Client: The target is the exodeoxyribonuclease 7 small subunit from Bacillota.

Target sequence: MEFETMTFEKAVAELEKVVAKLEKGNLSLEQSLTLYEKGTKLSAVCHQRLETAKLKLEEISSDQPE

Starting binder: DELDEAYEDLVENHEEDFEFLLELLRESADPGEAGAARRKYLERLFADKAKNFFRGLLAIIKELYREILREAARAAEEEDDDD

Co-folded model of the target and the binder:
Amino acid sequence: MEFETMTFEKAVAELEKVVAKLEKGNLSLEQSLTLYEKGTKLSAVCHQRLETAKLKLEEISSDQPE
Amino acid sequence: DELDEAYEDLVENHEEDFEFLLELLRESADPGEAGAARRKYLERLFADKAKNFFRGLLAIIKELYREILREAARAAEEEDDDD
Repeated sequence: MEFETMTFEKAVAELEKVVAKLEKGNLSLEQSLTLYEKGTKLSAVCHQRLETAKLKLEEISSDQPE
Repeated sequence: DELDEAYEDLVENHEEDFEFLLELLRESADPGEAGAARRKYLERLFADKAKNFFRGLLAIIKELYREILREAARAAEEEDDDD
């Protein structure tokens, strides 16, 4: 799955799945590390999408009558 | 803003915890039943901490998203008022 092309909604849904798998338990260290790494990338995608959206919204709001 | 700072603080504060747990897991390679039990406990603890970490990030991410939606809605109402 390409994290860089993932939509915000998909990234949130995937991160929720990571949380559910971690909560379920019965994981090896390797499985937990894989989920941790995936979750870290997913959270970064979510945050980056929101930062981009916030900046674009501010540009639209301030770029009008300037 | 405050939510962006909370996000970054959460990320920074948990990195040390995870590195510490990984060191304990590496040190818990002792053979035998007691070593196996300790490794299983530490593996569960790592998973629980990772779960709580991502739950915290999700909560902040969702609130940030709600703020952006509110701001976008406000901007849209200002354009409609021009009619």

Consultant: All structures and binding outcomes here are computed predictions, not measurements.

Client: What is predicted for binding with aspartate 1 to tryptophan and aspartate 4 to tryptophan?

Consultant: Decline. Both aspartates form salt bridges with target Lys54. The tryptophans pack against that lysine, and Trp4 also against target His47, Leu50 and Glu51, but this apparently cannot replace the charge pairing.

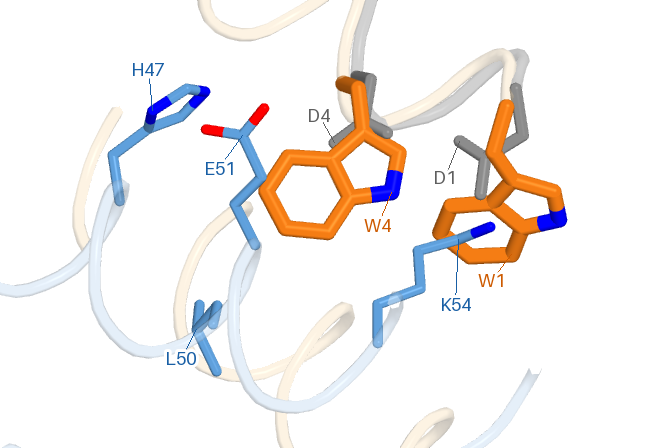
Aspartate 1 to tryptophan and aspartate 4 to tryptophan near target His47 and Lys54, with old side chains gray, new ones orange and target residues blue. Only one of the repeated predictions is pictured each time, with dashes for its possible hydrogen bonds; the text follows the consensus of the predictions, so the two can differ.

Client: Does binding get worse or better with aspartate 4 to glutamate and leucine 25 to tryptophan?

Consultant: Most likely neither, by the prediction. Positions 1 and 4 lose their bridges to target Lys54, while Glu4 hydrogen-bonds to target His47, perhaps compensating. Trp25 packs on target Leu29, as leucine does.

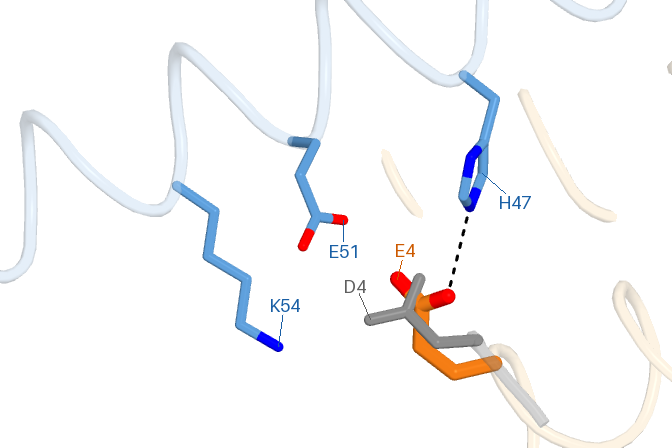
Aspartate 4 to glutamate, with target His47, Glu51 and Lys54.

Client: What do phenylalanine 20 to arginine and lysine 51 to arginine do to affinity?

Consultant: Nothing meaningful; predicted affinity holds steady. Position 20 has no lasting target contact either way, and Arg51 keeps lysine's charge and its packing against target Leu22 and Glu23.

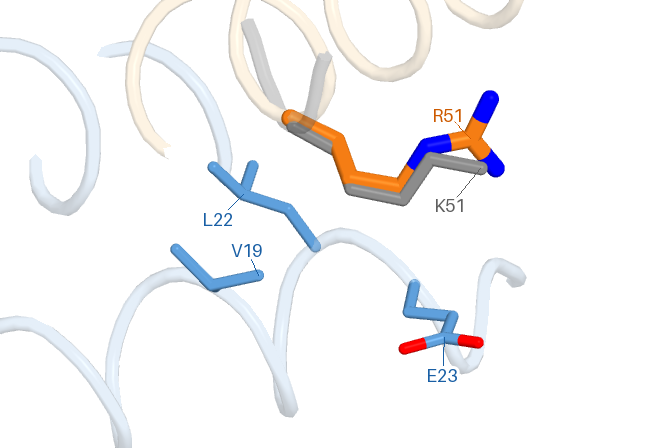
Lysine 51 to arginine, with target Leu22 and Glu23.

Client: What is the forecast for alanine 50 to isoleucine with tyrosine 65 to lysine?

Consultant: Improvement. In the second helix, Ala50 touches only target Leu22, whereas Ile50 also reaches Ser32 and Tyr36, plausibly filling spare room. Lys65 retains tyrosine's contacts with target Phe8 and Leu50. This mutant becomes the template, carrying both substitutions forward.

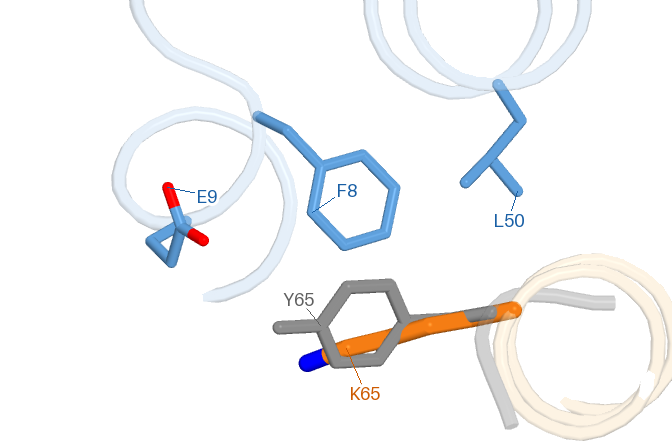
Tyrosine 65 to lysine, with target Phe8 and Leu50.

Client: Is binding worse or better with tyrosine 7 to methionine and isoleucine 50 to valine?

Consultant: Worse, the prediction says. Met7 still packs on target His47 but lacks the hydroxyl that bonds to the backbone of target Ser43. The shorter Val50 loses target Ser32, and binder His14 lets go of target Tyr36. Either substitution could be responsible.

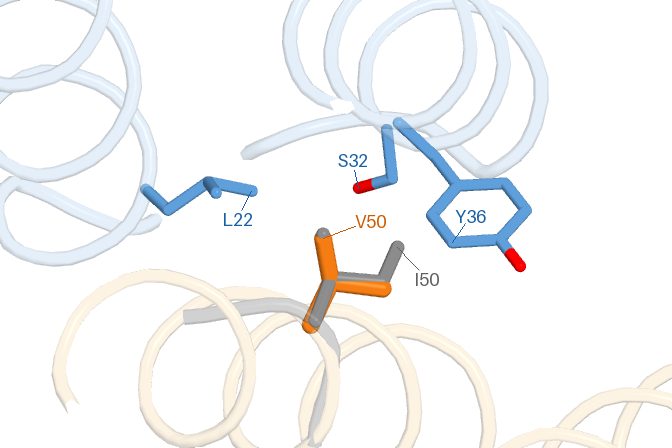
Isoleucine 50 to valine, with target Leu22, Ser32 and Tyr36.

Client: How do leucine 22 to alanine and alanine 47 to serine affect affinity?

Consultant: They lower it in the model. Binder Leu22 grazes target Leu29, while Ala22 packs on target Leu33. Position 47 only brushes the target either way. Binder His14 again loses target Tyr36, so the cost may be indirect.

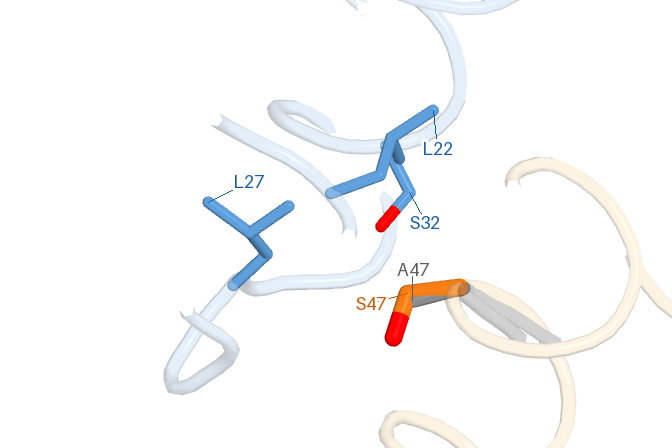
Alanine 47 to serine, with target Leu22, Leu27 and Ser32.

Client: Briefly, what is predicted for phenylalanine 53 to isoleucine with lysine 65 to methionine?

Consultant: A steep decline. Phe53 packs against target Tyr36, and Ile53 has no steady contact. Met65 keeps target Phe8 and Leu50, so I suspect the lost aromatic pairing, though binder Arg55 also leaves target Val19.

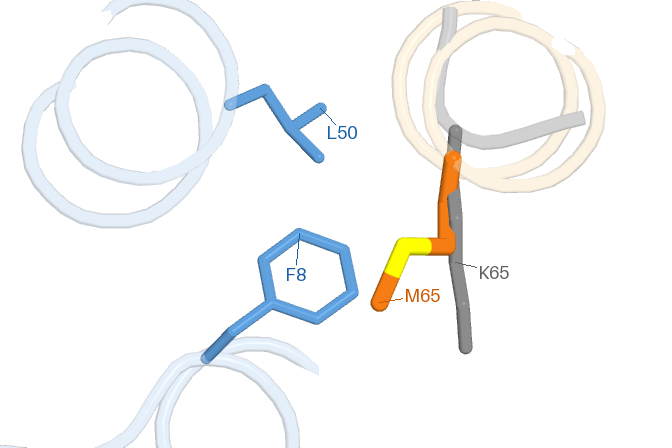
Lysine 65 to methionine, with target Phe8 and Leu50.

Client: Do lysine 51 to arginine and arginine 55 to aspartate weaken or strengthen binding?

Consultant: Neither, most likely, in the model. Arg51 preserves lysine's contacts. Asp55 gives up a salt bridge with target Glu23 and most of the packing on target Val19, suggesting these are dispensable.

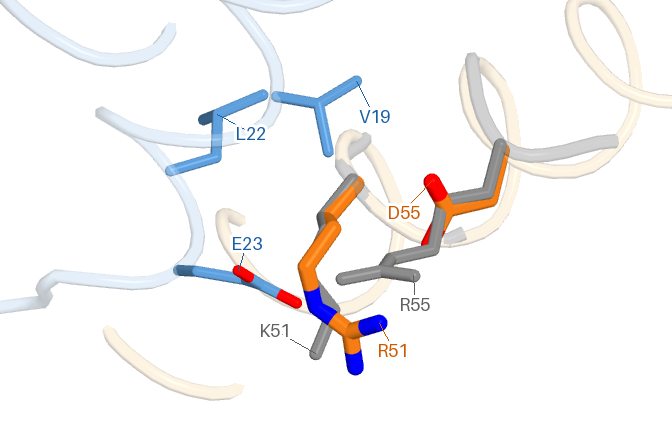
Lysine 51 to arginine and arginine 55 to aspartate, with target Val19 and Glu23.

Client: What happens to affinity with lysine 51 to glycine and leucine 64 to threonine?

Consultant: It is predicted to hold steady. Gly51 loses target Glu23 and merely skims Val19 and Leu22, while Thr64 still meets target Leu50. Neither position seems to need its long side chain.

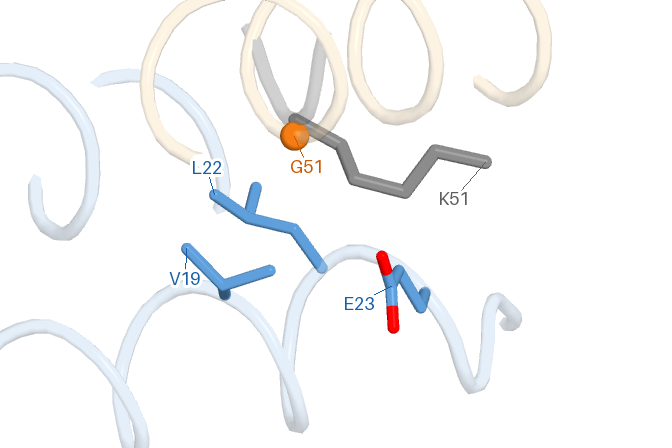
Lysine 51 to glycine, with target Val19, Leu22 and Glu23.

Client: What is expected from arginine 44 to lysine with isoleucine 50 to alanine?

Consultant: Decline. Position 44 makes no steady target contact before or after, while Ala50 keeps target Leu22 but loses Ser32 and Tyr36. That points to isoleucine as the likely source of the earlier gain.

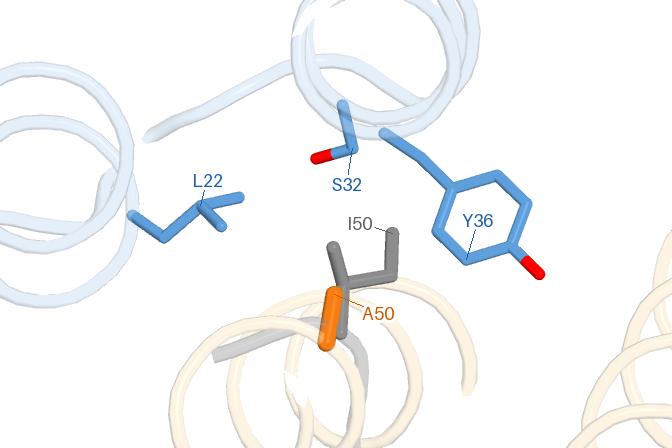
Isoleucine 50 to alanine, with target Leu22, Ser32 and Tyr36.

Client: Is the mutant with arginine 44 to alanine and lysine 51 to serine worse or better?

Consultant: Probably neither, as modelled. Position 44 stays clear of the target, and Ser51 keeps target Leu22 while dropping Glu23, another sign that position 51 is tolerant.

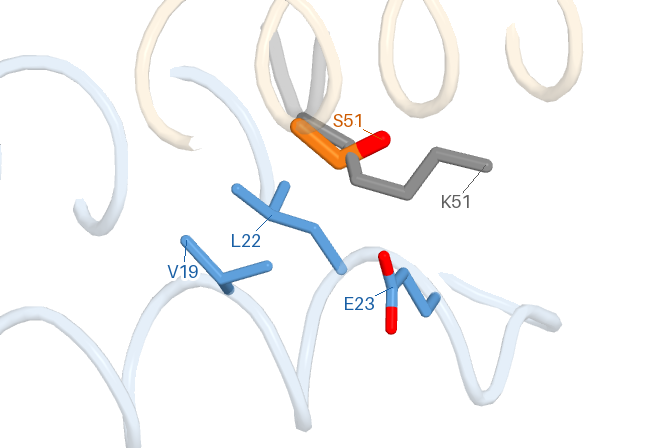
Lysine 51 to serine, with target Leu22 and Glu23.

Client: What do isoleucine 50 to glutamate and leucine 58 to methionine do to affinity?

Consultant: They lower predicted affinity. Glu50 loses target Ser32 and puts a charge against target Leu22 and Tyr36, probably a poor match for that greasy surface. Binder His14 also loses its hydrogen bond to Tyr36. Met58 keeps leucine's contacts with target Leu15 and Glu16.

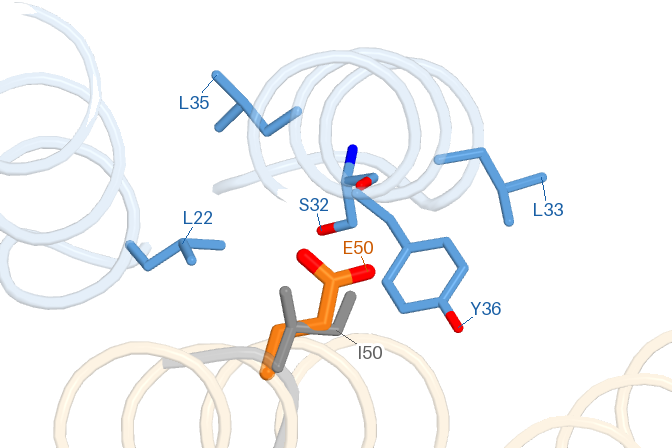
Isoleucine 50 to glutamate, with target Leu22, Ser32 and Tyr36.

Client: What binding change is predicted for leucine 64 to valine with alanine 72 to valine?

Consultant: None. Position 64 still packs on target Leu50, and position 72 on target Leu57. This end of the second helix seems to accept modest changes in size.

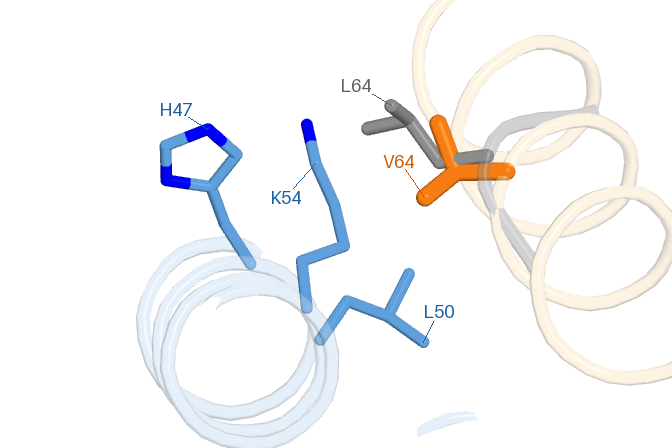
Leucine 64 to valine, with target His47, Leu50 and Lys54.

Client: Does binding worsen or improve with tyrosine 7 to valine and leucine 22 to threonine?

Consultant: It is predicted to worsen greatly. Val7 loses both the hydrogen bond to target Ser43 and the packing on target His47. Thr22 loses leucine's glancing touch on target Leu29. Tyrosine's loss looks costlier, but two β-branched residues might also unsettle the first helix.

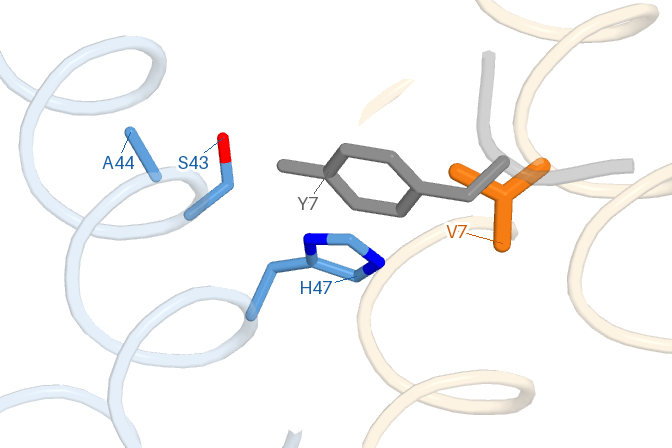
Tyrosine 7 to valine, with target Ser43 and His47.

Client: Where do leucine 25 to lysine and leucine 57 to phenylalanine take affinity?

Consultant: Sharply down, in the prediction. Binder Leu57 hardly reaches target Ser43, while Phe57 packs on target Leu15, Ser43 and Cys46. Yet binder Tyr7 and Asp4 lose their hydrogen bonds to target Ser43 and His47, suggesting crowding. Lys25 keeps target Leu29 but brings a charge beside it, which may also hurt.

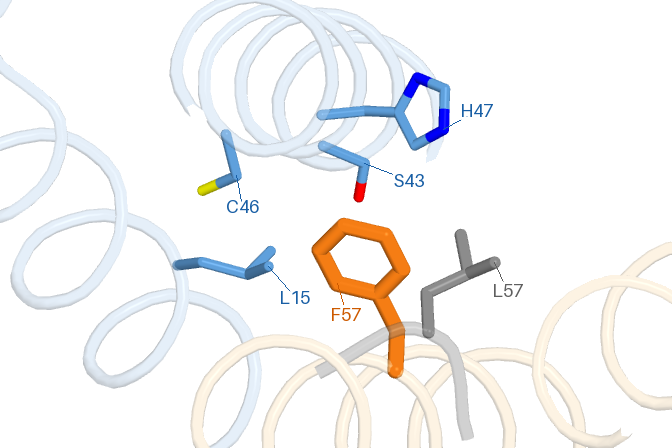
Leucine 57 to phenylalanine, with target Leu15, Ser43 and Cys46.

Client: What verdict gives the prediction for leucine 25 to isoleucine with glutamate 43 to isoleucine?

Consultant: Improvement. Position 25 stays on target Leu29. Ile43 gives up glutamate's contact with target Ser28 and its hydrogen bond to the Leu29 backbone, but still packs on Leu29, which may prefer nonpolar neighbors. Binder Lys51 also gains a salt bridge with target Glu23. The credit cannot be divided, and both substitutions join the template.

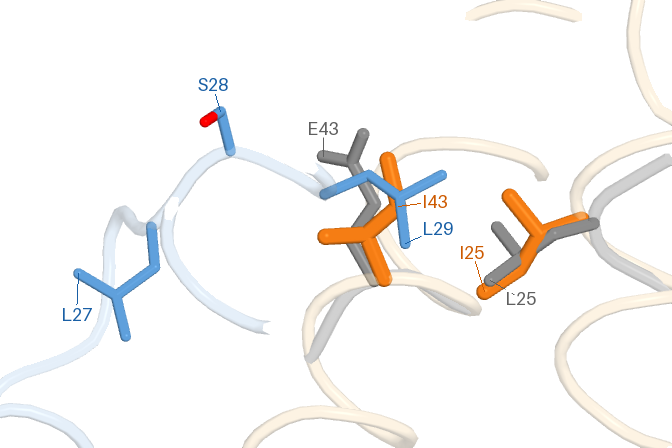
Leucine 25 to isoleucine and glutamate 43 to isoleucine, with target Ser28 and Leu29.

Client: Which design is best overall?

Consultant: That mutant, with Ile25, Ile43, Ile50 and Lys65. It is predicted to bind better than the starting design, with a confidently modelled interface.

Final sequence: DELDEAYEDLVENHEEDFEFLLELIRESADPGEAGAARRKYLIRLFADKIKNFFRGLLAIIKELKREILREAARAAEEEDDDD

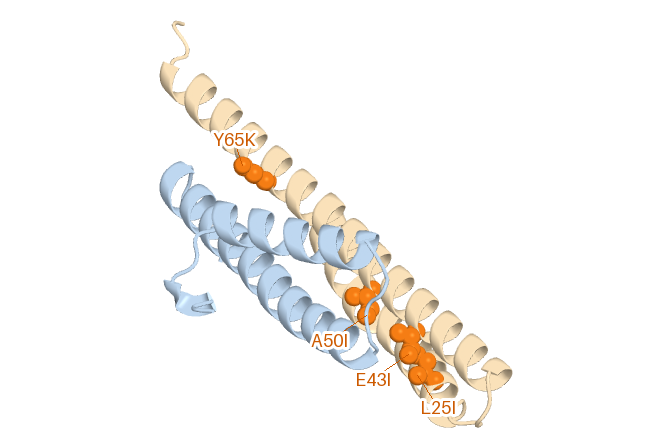
The final complex, with the target pale blue, the binder pale orange and side chains that differ from the start as orange spheres.

Client: What does this target want from a binder?

Consultant: The predictions favor nonpolar packing along its helices: isoleucine at binder position 50 against target Leu22, Ser32 and Tyr36, aromatic Phe53 against Tyr36, and isoleucines at 25 and 43 around target Leu29. Binder Phe54, Leu58 and Ile61 extend that surface, though their individual importance is untested. The predictions also favor Tyr7 for its hydrogen bond to target Ser43, and acidic residues near target Lys54 and His47. Binder positions 44, 51, 55 and 64 look tolerant.

Because substitutions come in pairs, the cautions are inferences: avoid small or charged residues at binder position 50, shrinking 7 or 22, removing the ring at 53, adding bulk at 57, and placing tryptophans at 1 and 4.